Side-chain replacements in an antibody Fv directed at a Spo0A C-terminal domain

The binder, an antibody Fv, covers a mostly helical surface, where acidic side chains lie among hydrophobic ones, on a bacterial protein containing a sporulation initiation factor Spo0A C-terminal domain. All structures and binding effects described here are computed, not measured.

Target sequence: MDKQTNIALRKTLDQIGASHSLKGYTYTIRAIEKCLDDRDALRCVMKEIYAKIAEENGTTASKVERNIRNLIEVTWINGNVNAINEIFGYTVSTKKGKPTNSEFIAVITDFVSLHGQEIESDSYKWRE

Starting Fv: VH: QVQLVQSGAEVKKPGASVKVSCKASGYTFTSLHFHWVRQAPGQGLEWMGRIFPASDTTKYAPRLQDRVTMTRDTSTSTVYMELSSLRSEDTAVYYCASHDKTSFYWGQGTTVTVSS VL: DVVMTQSPLSLPVTLGQPASISCKSSQSLPPLIGFTSLNWFQQRPGQSPRRLIYQVSNRDPGVPDRFSGSGSGTDFTLKISRVEAEDVGVYYCLQIGQISSLFGQGTRLEIK

A model of the two together, with the target as the first chain:
């Protein structure tokens, strides 16, 4: 993943209110990086992604999955509703309306790749 | 430089389906976003939907969402658009288009004729 | 529904004179998210379209500097400082969005 896309990804996660203090923040960045790498699984096969991240971090695939799920849950409870709705569409908003890990990773990957230059350069206008 | 080569012209009857292919060459397939755009005779461009092969993410125009399906085959660097329940107003040239961060490419177009 | 509206739809221009094409987005409720993925395309007779401008104002490689784009919010403009014979064709704006993308109806530029 190039530097511009990495910056756009971090700005996007920050804009939706994802917490830097959660291990899921870093794991999410690594998961998206693996989705974009041509040498890795092209379909975002989540089990393979969890296993590779776990190996890199001296942990288990189950813990990687759980930390990403926790990041999503905390973000949907405490995050920026307008930015979330912009990226994922309207929600009635409860934790029942939150995406799966796979859906979250796929949608963020698509958004950052589609709008990354505008996000990186701060020309992307977020809804307030 | 990316080149997009589409499948050949098709003639269909109302109620049938059509599947158009678009093969990308020259660039990393998974770094591209793909759009399908159609143009009825004498009309403007109509956006049908998009697919991002890296995440297998699709978005469809609301008017078409219940009749259109977009898929990819990463092993052949090919995206597909399938339109079902064809009507005479679906007669058009169907374009695939793709882009990365800096460049935008168009296929040659595929003529689909729907006649009763 | 959100639409992109171009004006004029037909634009006869004298060679060497400037041309200006407007593209405006409508708003529907709930309001759309504002961002600047606005593109301009040229389609010459019998050809596939080609992109001229991306992200409102950036020219694609090989596009002459007589083409310029500007605008913000809901209002965008493509300008040709001096029209040449090769500029004949139909011009489209396209807003690429997260959920869907929208073309304007097209502006036919002709030499009078």
């Amino acid at each position: 993943m190039d530097k511009q896309t990495n910056i756009a990804l971090r700005k996007t996660l920050d804009q939706i209110g994802a917490s830097h203090s959660l291990k899921g923040y870093t794991y999410t960045i690594r998961a998206i990086e693996k989705c974009l790498d041509d040498r890795d699984a092209l379909r975002c096969v989540m089990k393979e992604i969890y296993a590779k991240i776990a190996e890199e971090n001296g942990t288990t695939a189950s813990k990687v999955e759980r930390n990403i799920r926790n990041l999503i849950e905390v973000t949907w409870i405490n995050g920026n509703v307008n930015a979330i709705n912009e990226i994922f569409g309207y929600t009635v908003s409860t934790k029942k309306g939150k995406p799966t890990n796979s859906e979250f990773i796929a949608v963020i990957t698509d958004f950052v790749s589609l709008h990354g230059q505008e996000i990186e350069s701060d020309s992307y206008k977020w809804r307030e | 430089q990316v080149q997009l080569v589409q499948s050949g012209a098709e003639v269909k009857k109302p109620g049938a389906s059509v599947k158009v292919s678009c093969k990308a060459s020259g660039y990393t397939f998974t770094s591209l976003h793909f759009h399908w755009v159609r143009q009825a005779p004498g009309q403007g461009l109509e956006w049908m939907g998009r697919i991002f092969p890296a995440s297998d993410t699709t978005k469809y125009a609301p008017r078409l969402q219940d009749r259109v399906t977009m898929t990819r085959d990463t092993s052949t660097s090919t995206v597909y658009m399938e339109l079902s329940s064809l009507r005479s107003e679906d007669t058009a040239v169907y374009y695939c288009a793709s882009h990365d961060k800096t460049s935008f490419y168009w296929g040659q177009g595929t003529t689909v004729t729907v006649s009763s | 529904d959100v639409v992109m509206t171009q004006s004029p739809l037909s634009l006869p221009v004298t060679l060497g004179q400037p041309a200006s094409i407007s593209c405006k987005s409508s708003q529907s409720l709930p309001p759309l998210i504002g961002f600047t993925s606005l593109n301009w395309f040229q389609q010459r007779p019998g050809q596939s379209p080609r992109r001229l401008i991306y992200q409102v104002s950036n020219r694609d490689p090989g596009v002459p500097d007589r083409f310029s784009g500007s605008g913000s919010g809901t209002d965008f403009t493509l300008k040709i400082s001096r029209v040449e014979a090769e500029d004949v064709g139909v011009y489209y704006c396209l807003q690429i969005g997260q959920i869907s993308s929208l073309f304007g109806q097209g502006t036919r530029l002709e030499i009078k």

The prefixes H: and L: mark heavy- and light-chain residues, numbered sequentially along each chain; unprefixed residues belong to the target. Each candidate is built on and compared with the reference, the best design so far.

The first candidate combines H:p.Pro53Lys and H:p.Lys101Asn. H:Pro53 has no stable target contact, whereas H:Lys101 forms a salt bridge with Asp2 and hydrogen bonds with Thr5 and Gln117. The candidate ranks far lower and cannot be placed reliably. Losing the charge pair or the proline's loop constraint could be responsible.

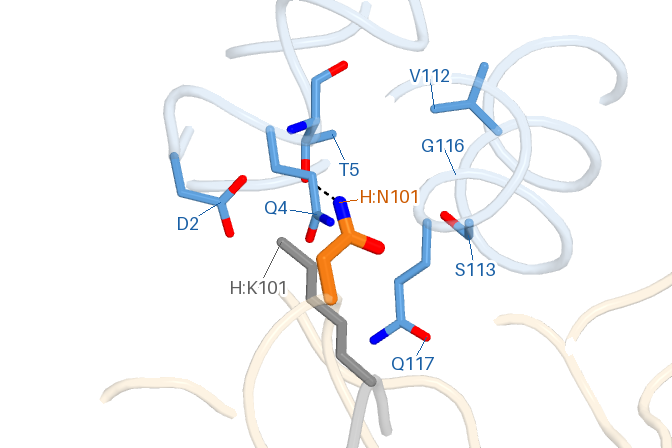
H:p.Lys101Asn near Asp2, Thr5 and Gln117, with the old side chain gray, the new one orange and target residues blue. Here and below, any dashes link polar atoms that lie close in one sampled model; the description keeps to bonds found in a majority of the models.

H:p.Phe52Tyr and H:p.Pro53His alter the same proline and its neighbor, which rests against Leu36, Thr109, Asp110 and Ser113. Predicted binding is much weaker, with no dependable pose. Proline loss is again a possible cause, though it is not isolated.

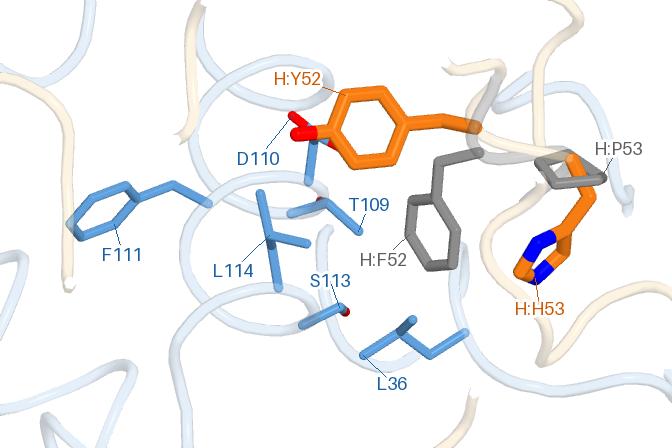
H:p.Phe52Tyr and H:p.Pro53His overlaid on the reference pose near Leu36 and Asp110.

L:p.Ser37Asn changes a CDR-L1 serine that hydrogen-bonds to His115 and Glu118. This single replacement scores far below the reference and leaves the pose uncertain. The site probably suits a small hydroxyl better than a longer amide.

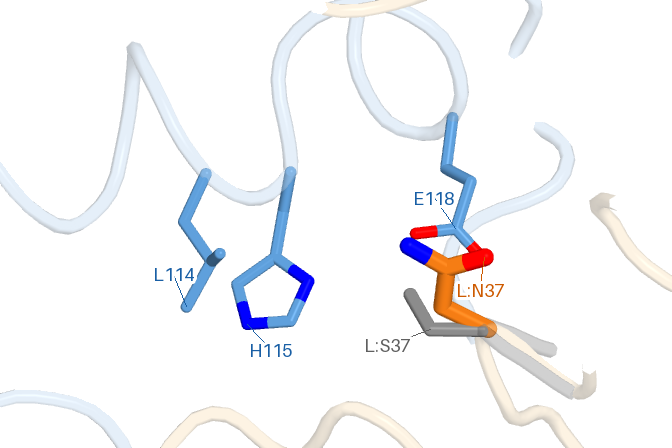
L:p.Ser37Asn overlaid on the reference pose near His115 and Glu118.

H:p.Phe52Tyr returns with H:p.Ser55Tyr, at a CDR-H2 serine touching Ala106 and Thr109. The modelled interface deteriorates. H:Tyr52 hydrogen-bonds to Ser113 but leaves Leu36 and Thr109, while H:Tyr55 reaches Cys44 and bonds to the Cys35 backbone. The new bonds may not repay the cost of accommodating two larger side chains.

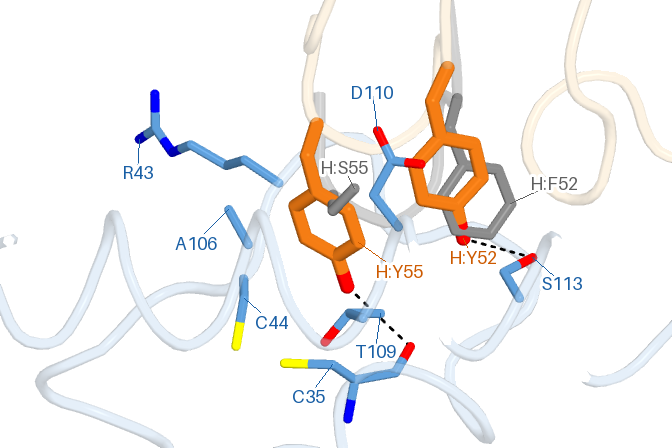
H:p.Ser55Tyr and H:p.Phe52Tyr with Cys35, Cys44 and Ser113.

Still on the starting design, H:p.Ala54Asn and H:p.His99Gln replace an alanine that grazes Cys35, Leu36, Arg43 and Cys44, and a CDR-H3 histidine that grazes Leu114. Predicted affinity increases, and both are carried forward. H:Asn54 hydrogen-bonds to the Cys35 backbone, while H:Gln99 remains marginal; elsewhere, H:Arg50 gains contact with Leu114. The new bond plausibly anchors CDR-H2, although either replacement could contribute.

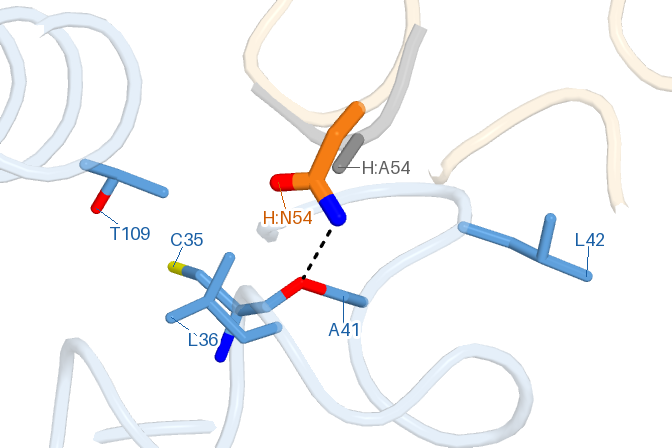
H:p.Ala54Asn with Cys35 and Leu36.

H:p.Ser55Val and L:p.Ile33Leu act on a serine now touching only Ala106 and an isoleucine that just reaches Glu86. The pair ranks higher and enters the reference. H:Val55 fits against Cys35, Cys44, Ala106 and Thr109, L:Leu33 meets Glu86 and Phe111, and H:Thr57 gains a hydrogen bond to Asp110. Better nonpolar packing at one or both sites is the likely benefit.

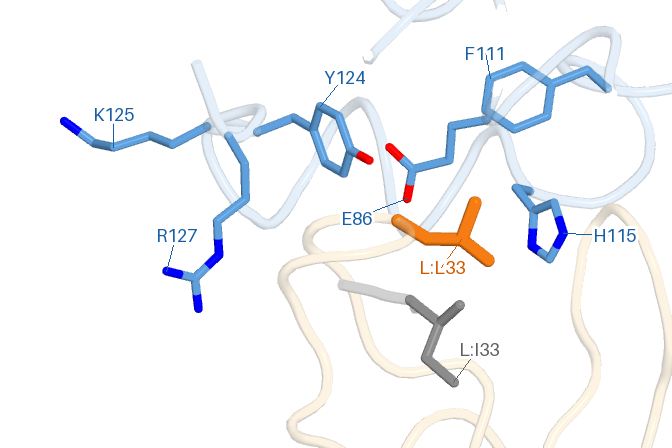
L:p.Ile33Leu with Glu86 and Phe111.

H:p.Asn54Ile and L:p.Ile96Trp replace the amide bonded to Cys35 and a CDR-L3 isoleucine lying against Leu114. Predicted affinity decreases, and neither is kept. H:Ile54 touches Cys35 and Leu36 without the hydrogen bond, L:Trp96 only brushes His115, and the salt bridge from H:Arg50 to Asp110 disappears. The added hydrophobic bulk apparently fails to offset these losses.

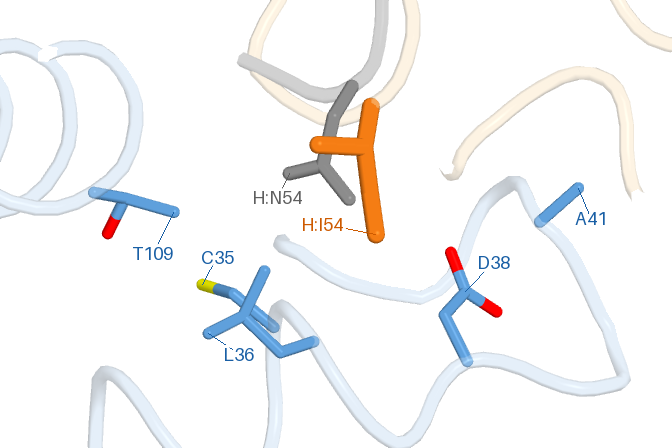
H:p.Asn54Ile with Cys35 and Leu36.

L:p.Gln98Pro changes a CDR-L3 glutamine that contacts Ile87 and Phe111 and hydrogen-bonds to the Ile87 backbone. The modelled interface improves, and the proline is retained. It lies against Glu86 and Phe111, while L:Ile99 gains Phe88 and Gly89, and H:Gln99 settles against Leu114. Proline may restrict the loop to a shape whose packing outweighs the lost bond.

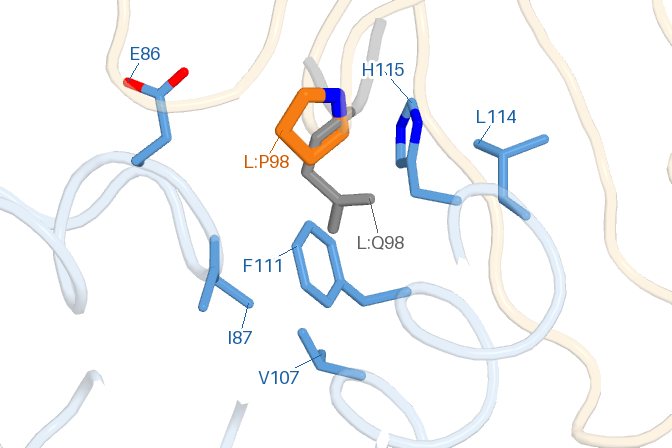
L:p.Gln98Pro with Glu86, Ile87 and Phe111.

L:p.Leu32Thr and L:p.Leu33Val shorten two leucines whose backbones bond to Glu86; L:Leu33 also contacts Ile87, Phe111 and Tyr124. Predicted binding is about the same, so the reference stands. L:Thr32 has no persistent contact, and L:Val33 meets Arg127 instead. New hydrogen bonds from H:Lys101 to Thr5 and from the L:Ser37 backbone to Glu118 may compensate.

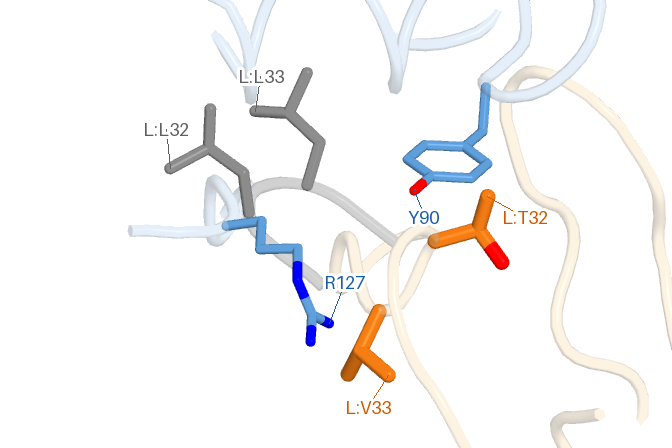
L:p.Leu33Val and L:p.Leu32Thr near Tyr90 and Arg127, with the reference overlaid on the new pose.

H:p.His33Phe is paired with H:p.Asn54Arg. The CDR-H1 histidine hydrogen-bonds to Asp110 and touches Ser113 and Leu114, and the asparagine bonds to Cys35. This candidate scores far below the reference, and no reliable pose emerges. Phenylalanine cannot supply the histidine's hydrogen bond and arginine may be too long for its site, so either could be responsible.

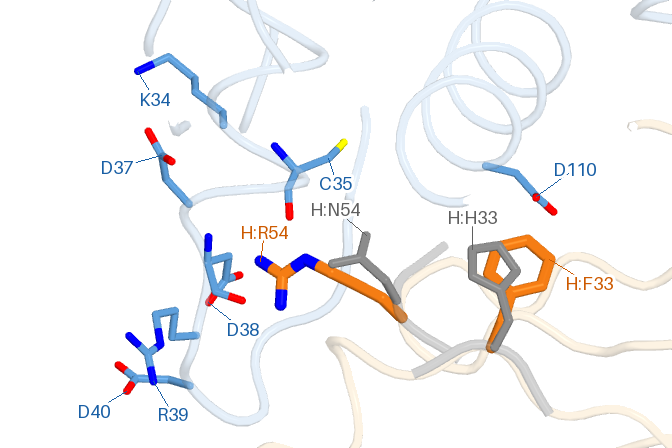
H:p.Asn54Arg and H:p.His33Phe overlaid on the reference pose near Cys35, Asp38 and Asp110.

H:p.Val55Ser and L:p.Leu33Ile restore two starting residues, replacing the valine on Cys35, Ala106 and Thr109 and the leucine on Glu86, Ile87 and Phe111. Predicted binding is weaker. H:Ser55 keeps only Ala106, L:Ile33 touches Glu86 and Arg127, and H:Thr57 loses its bond to Asp110. This supports the earlier packing interpretation without separating the two sites.

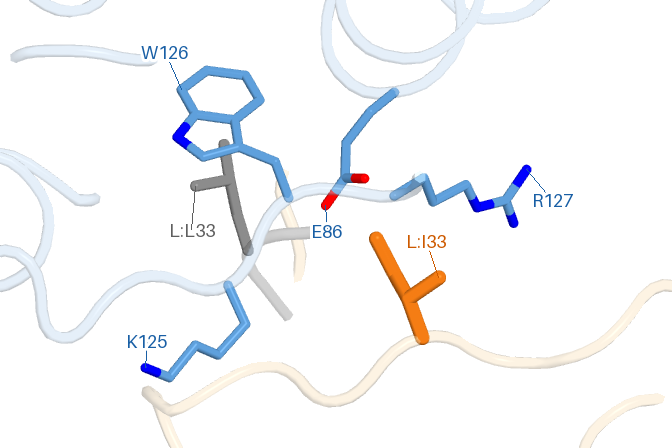
L:p.Leu33Ile near Glu86 and Arg127, with the reference overlaid on the new pose.

L:p.Thr36Ile alters a CDR-L1 threonine in glancing contact with Glu118 and Tyr124. The candidate ranks about level and is not adopted. The isoleucine only skims Glu118, suggesting that neither side chain contributes much.

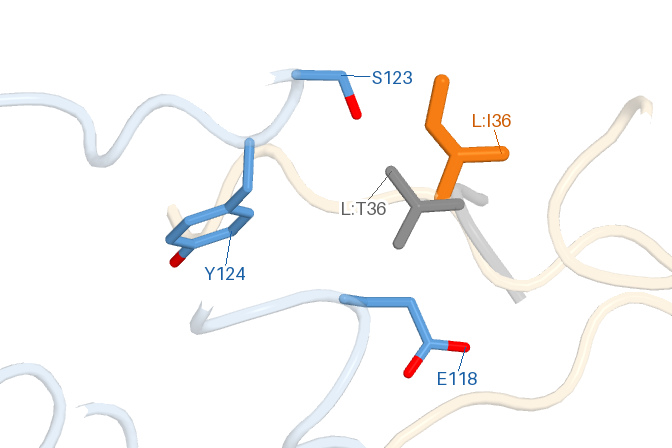
L:p.Thr36Ile with Glu118 and Tyr124.

L:p.Leu33Gly and L:p.Ser37Asn replace the leucine against Glu86, Ile87 and Phe111 and the serine bonded to Glu118. Predicted affinity decreases sharply, and the pose is unresolved. The asparagine could suffice to explain this, given its earlier effect alone, so the glycine's role is unknown.

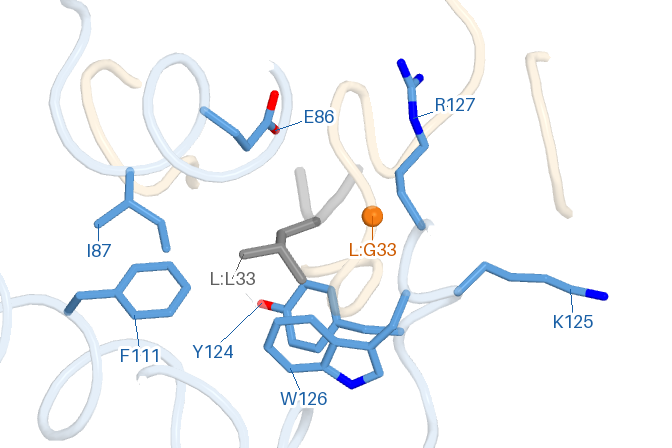
L:p.Leu33Gly overlaid on the reference pose near Glu86, Ile87 and Phe111.

In CDR-H3, H:p.Gln99Trp and H:p.Lys101Arg change the glutamine against Leu114 and the lysine that pairs with Asp2 and touches Gln117. The candidate ranks far lower, without a trustworthy pose. Because the positive charge is preserved, bulk or geometry at either position is the likelier cause.

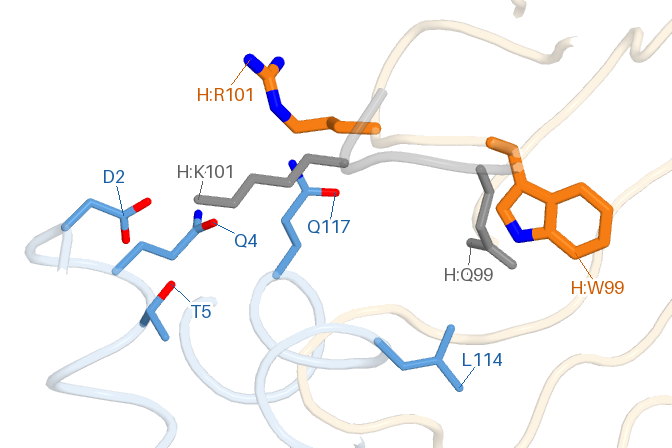
H:p.Lys101Arg and H:p.Gln99Trp overlaid on the reference pose near Asp2, Leu114 and Gln117.

L:p.Leu32Phe enlarges a leucine that leans on Glu86 and bonds to it through the backbone. Predicted affinity is essentially unchanged, and the leucine stays. The ring adds Asn80, Asn82 and Ala83 while the Glu86 contacts persist; the contacts do not explain the lack of gain.

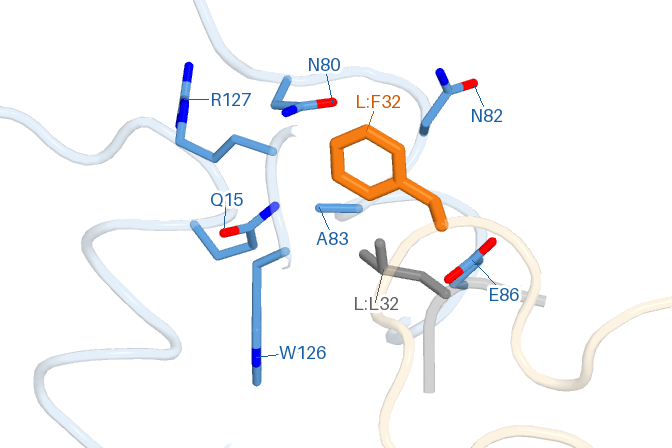
L:p.Leu32Phe with Asn80, Asn82, Ala83 and Glu86.

The best design overall carries H:p.Ala54Asn, H:p.Ser55Val, H:p.His99Gln, L:p.Ile33Leu and L:p.Gln98Pro. It ranks far higher than the starting Fv, and its interface is modelled with confidence.

Final Fv: VH: QVQLVQSGAEVKKPGASVKVSCKASGYTFTSLHFHWVRQAPGQGLEWMGRIFPNVDTTKYAPRLQDRVTMTRDTSTSTVYMELSSLRSEDTAVYYCASQDKTSFYWGQGTTVTVSS VL: DVVMTQSPLSLPVTLGQPASISCKSSQSLPPLLGFTSLNWFQQRPGQSPRRLIYQVSNRDPGVPDRFSGSGSGTDFTLKISRVEAEDVGVYYCLQIGPISSLFGQGTRLEIK

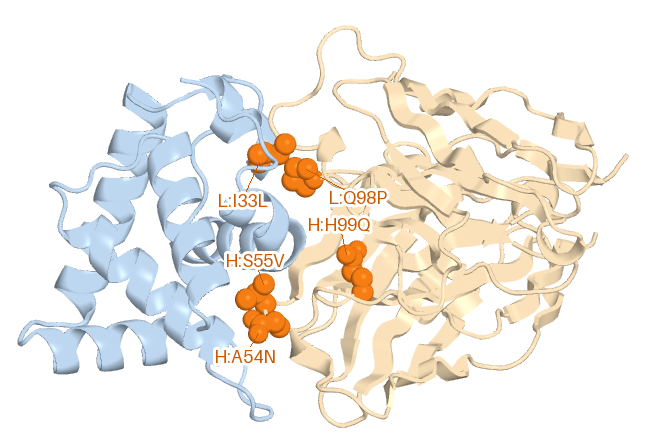
The final complex, with the target pale blue, the binder pale orange and side chains that differ from the start as orange spheres.

On this target, the predictions favor polar partners for the acidic residues: H:His33, H:Arg50 and H:Thr57 around Asp110, H:Lys101 at Asp2, and the small L:Ser37 at Glu118. They also favor an amide at H:54 for the Cys35 backbone, and mostly nonpolar packing nearby: H:Phe52 and H:Val55 along the helix from Ala106 to Ser113, L:Ile96 and H:Gln99 at Leu114, and L:Leu33 and L:Pro98 at Glu86 and Phe111. Only the proline's benefit is shown in isolation.

L:32 and L:36 tolerate the replacements tried without gain, as does L:33 when valine accompanies L:Thr32. Asparagine at L:37 is the clearest choice to avoid. On the evidence of paired replacements, the predictions also disfavor removing H:Pro53, exchanging the polar anchors, and putting bulky aromatics at H:55, H:99 or L:96.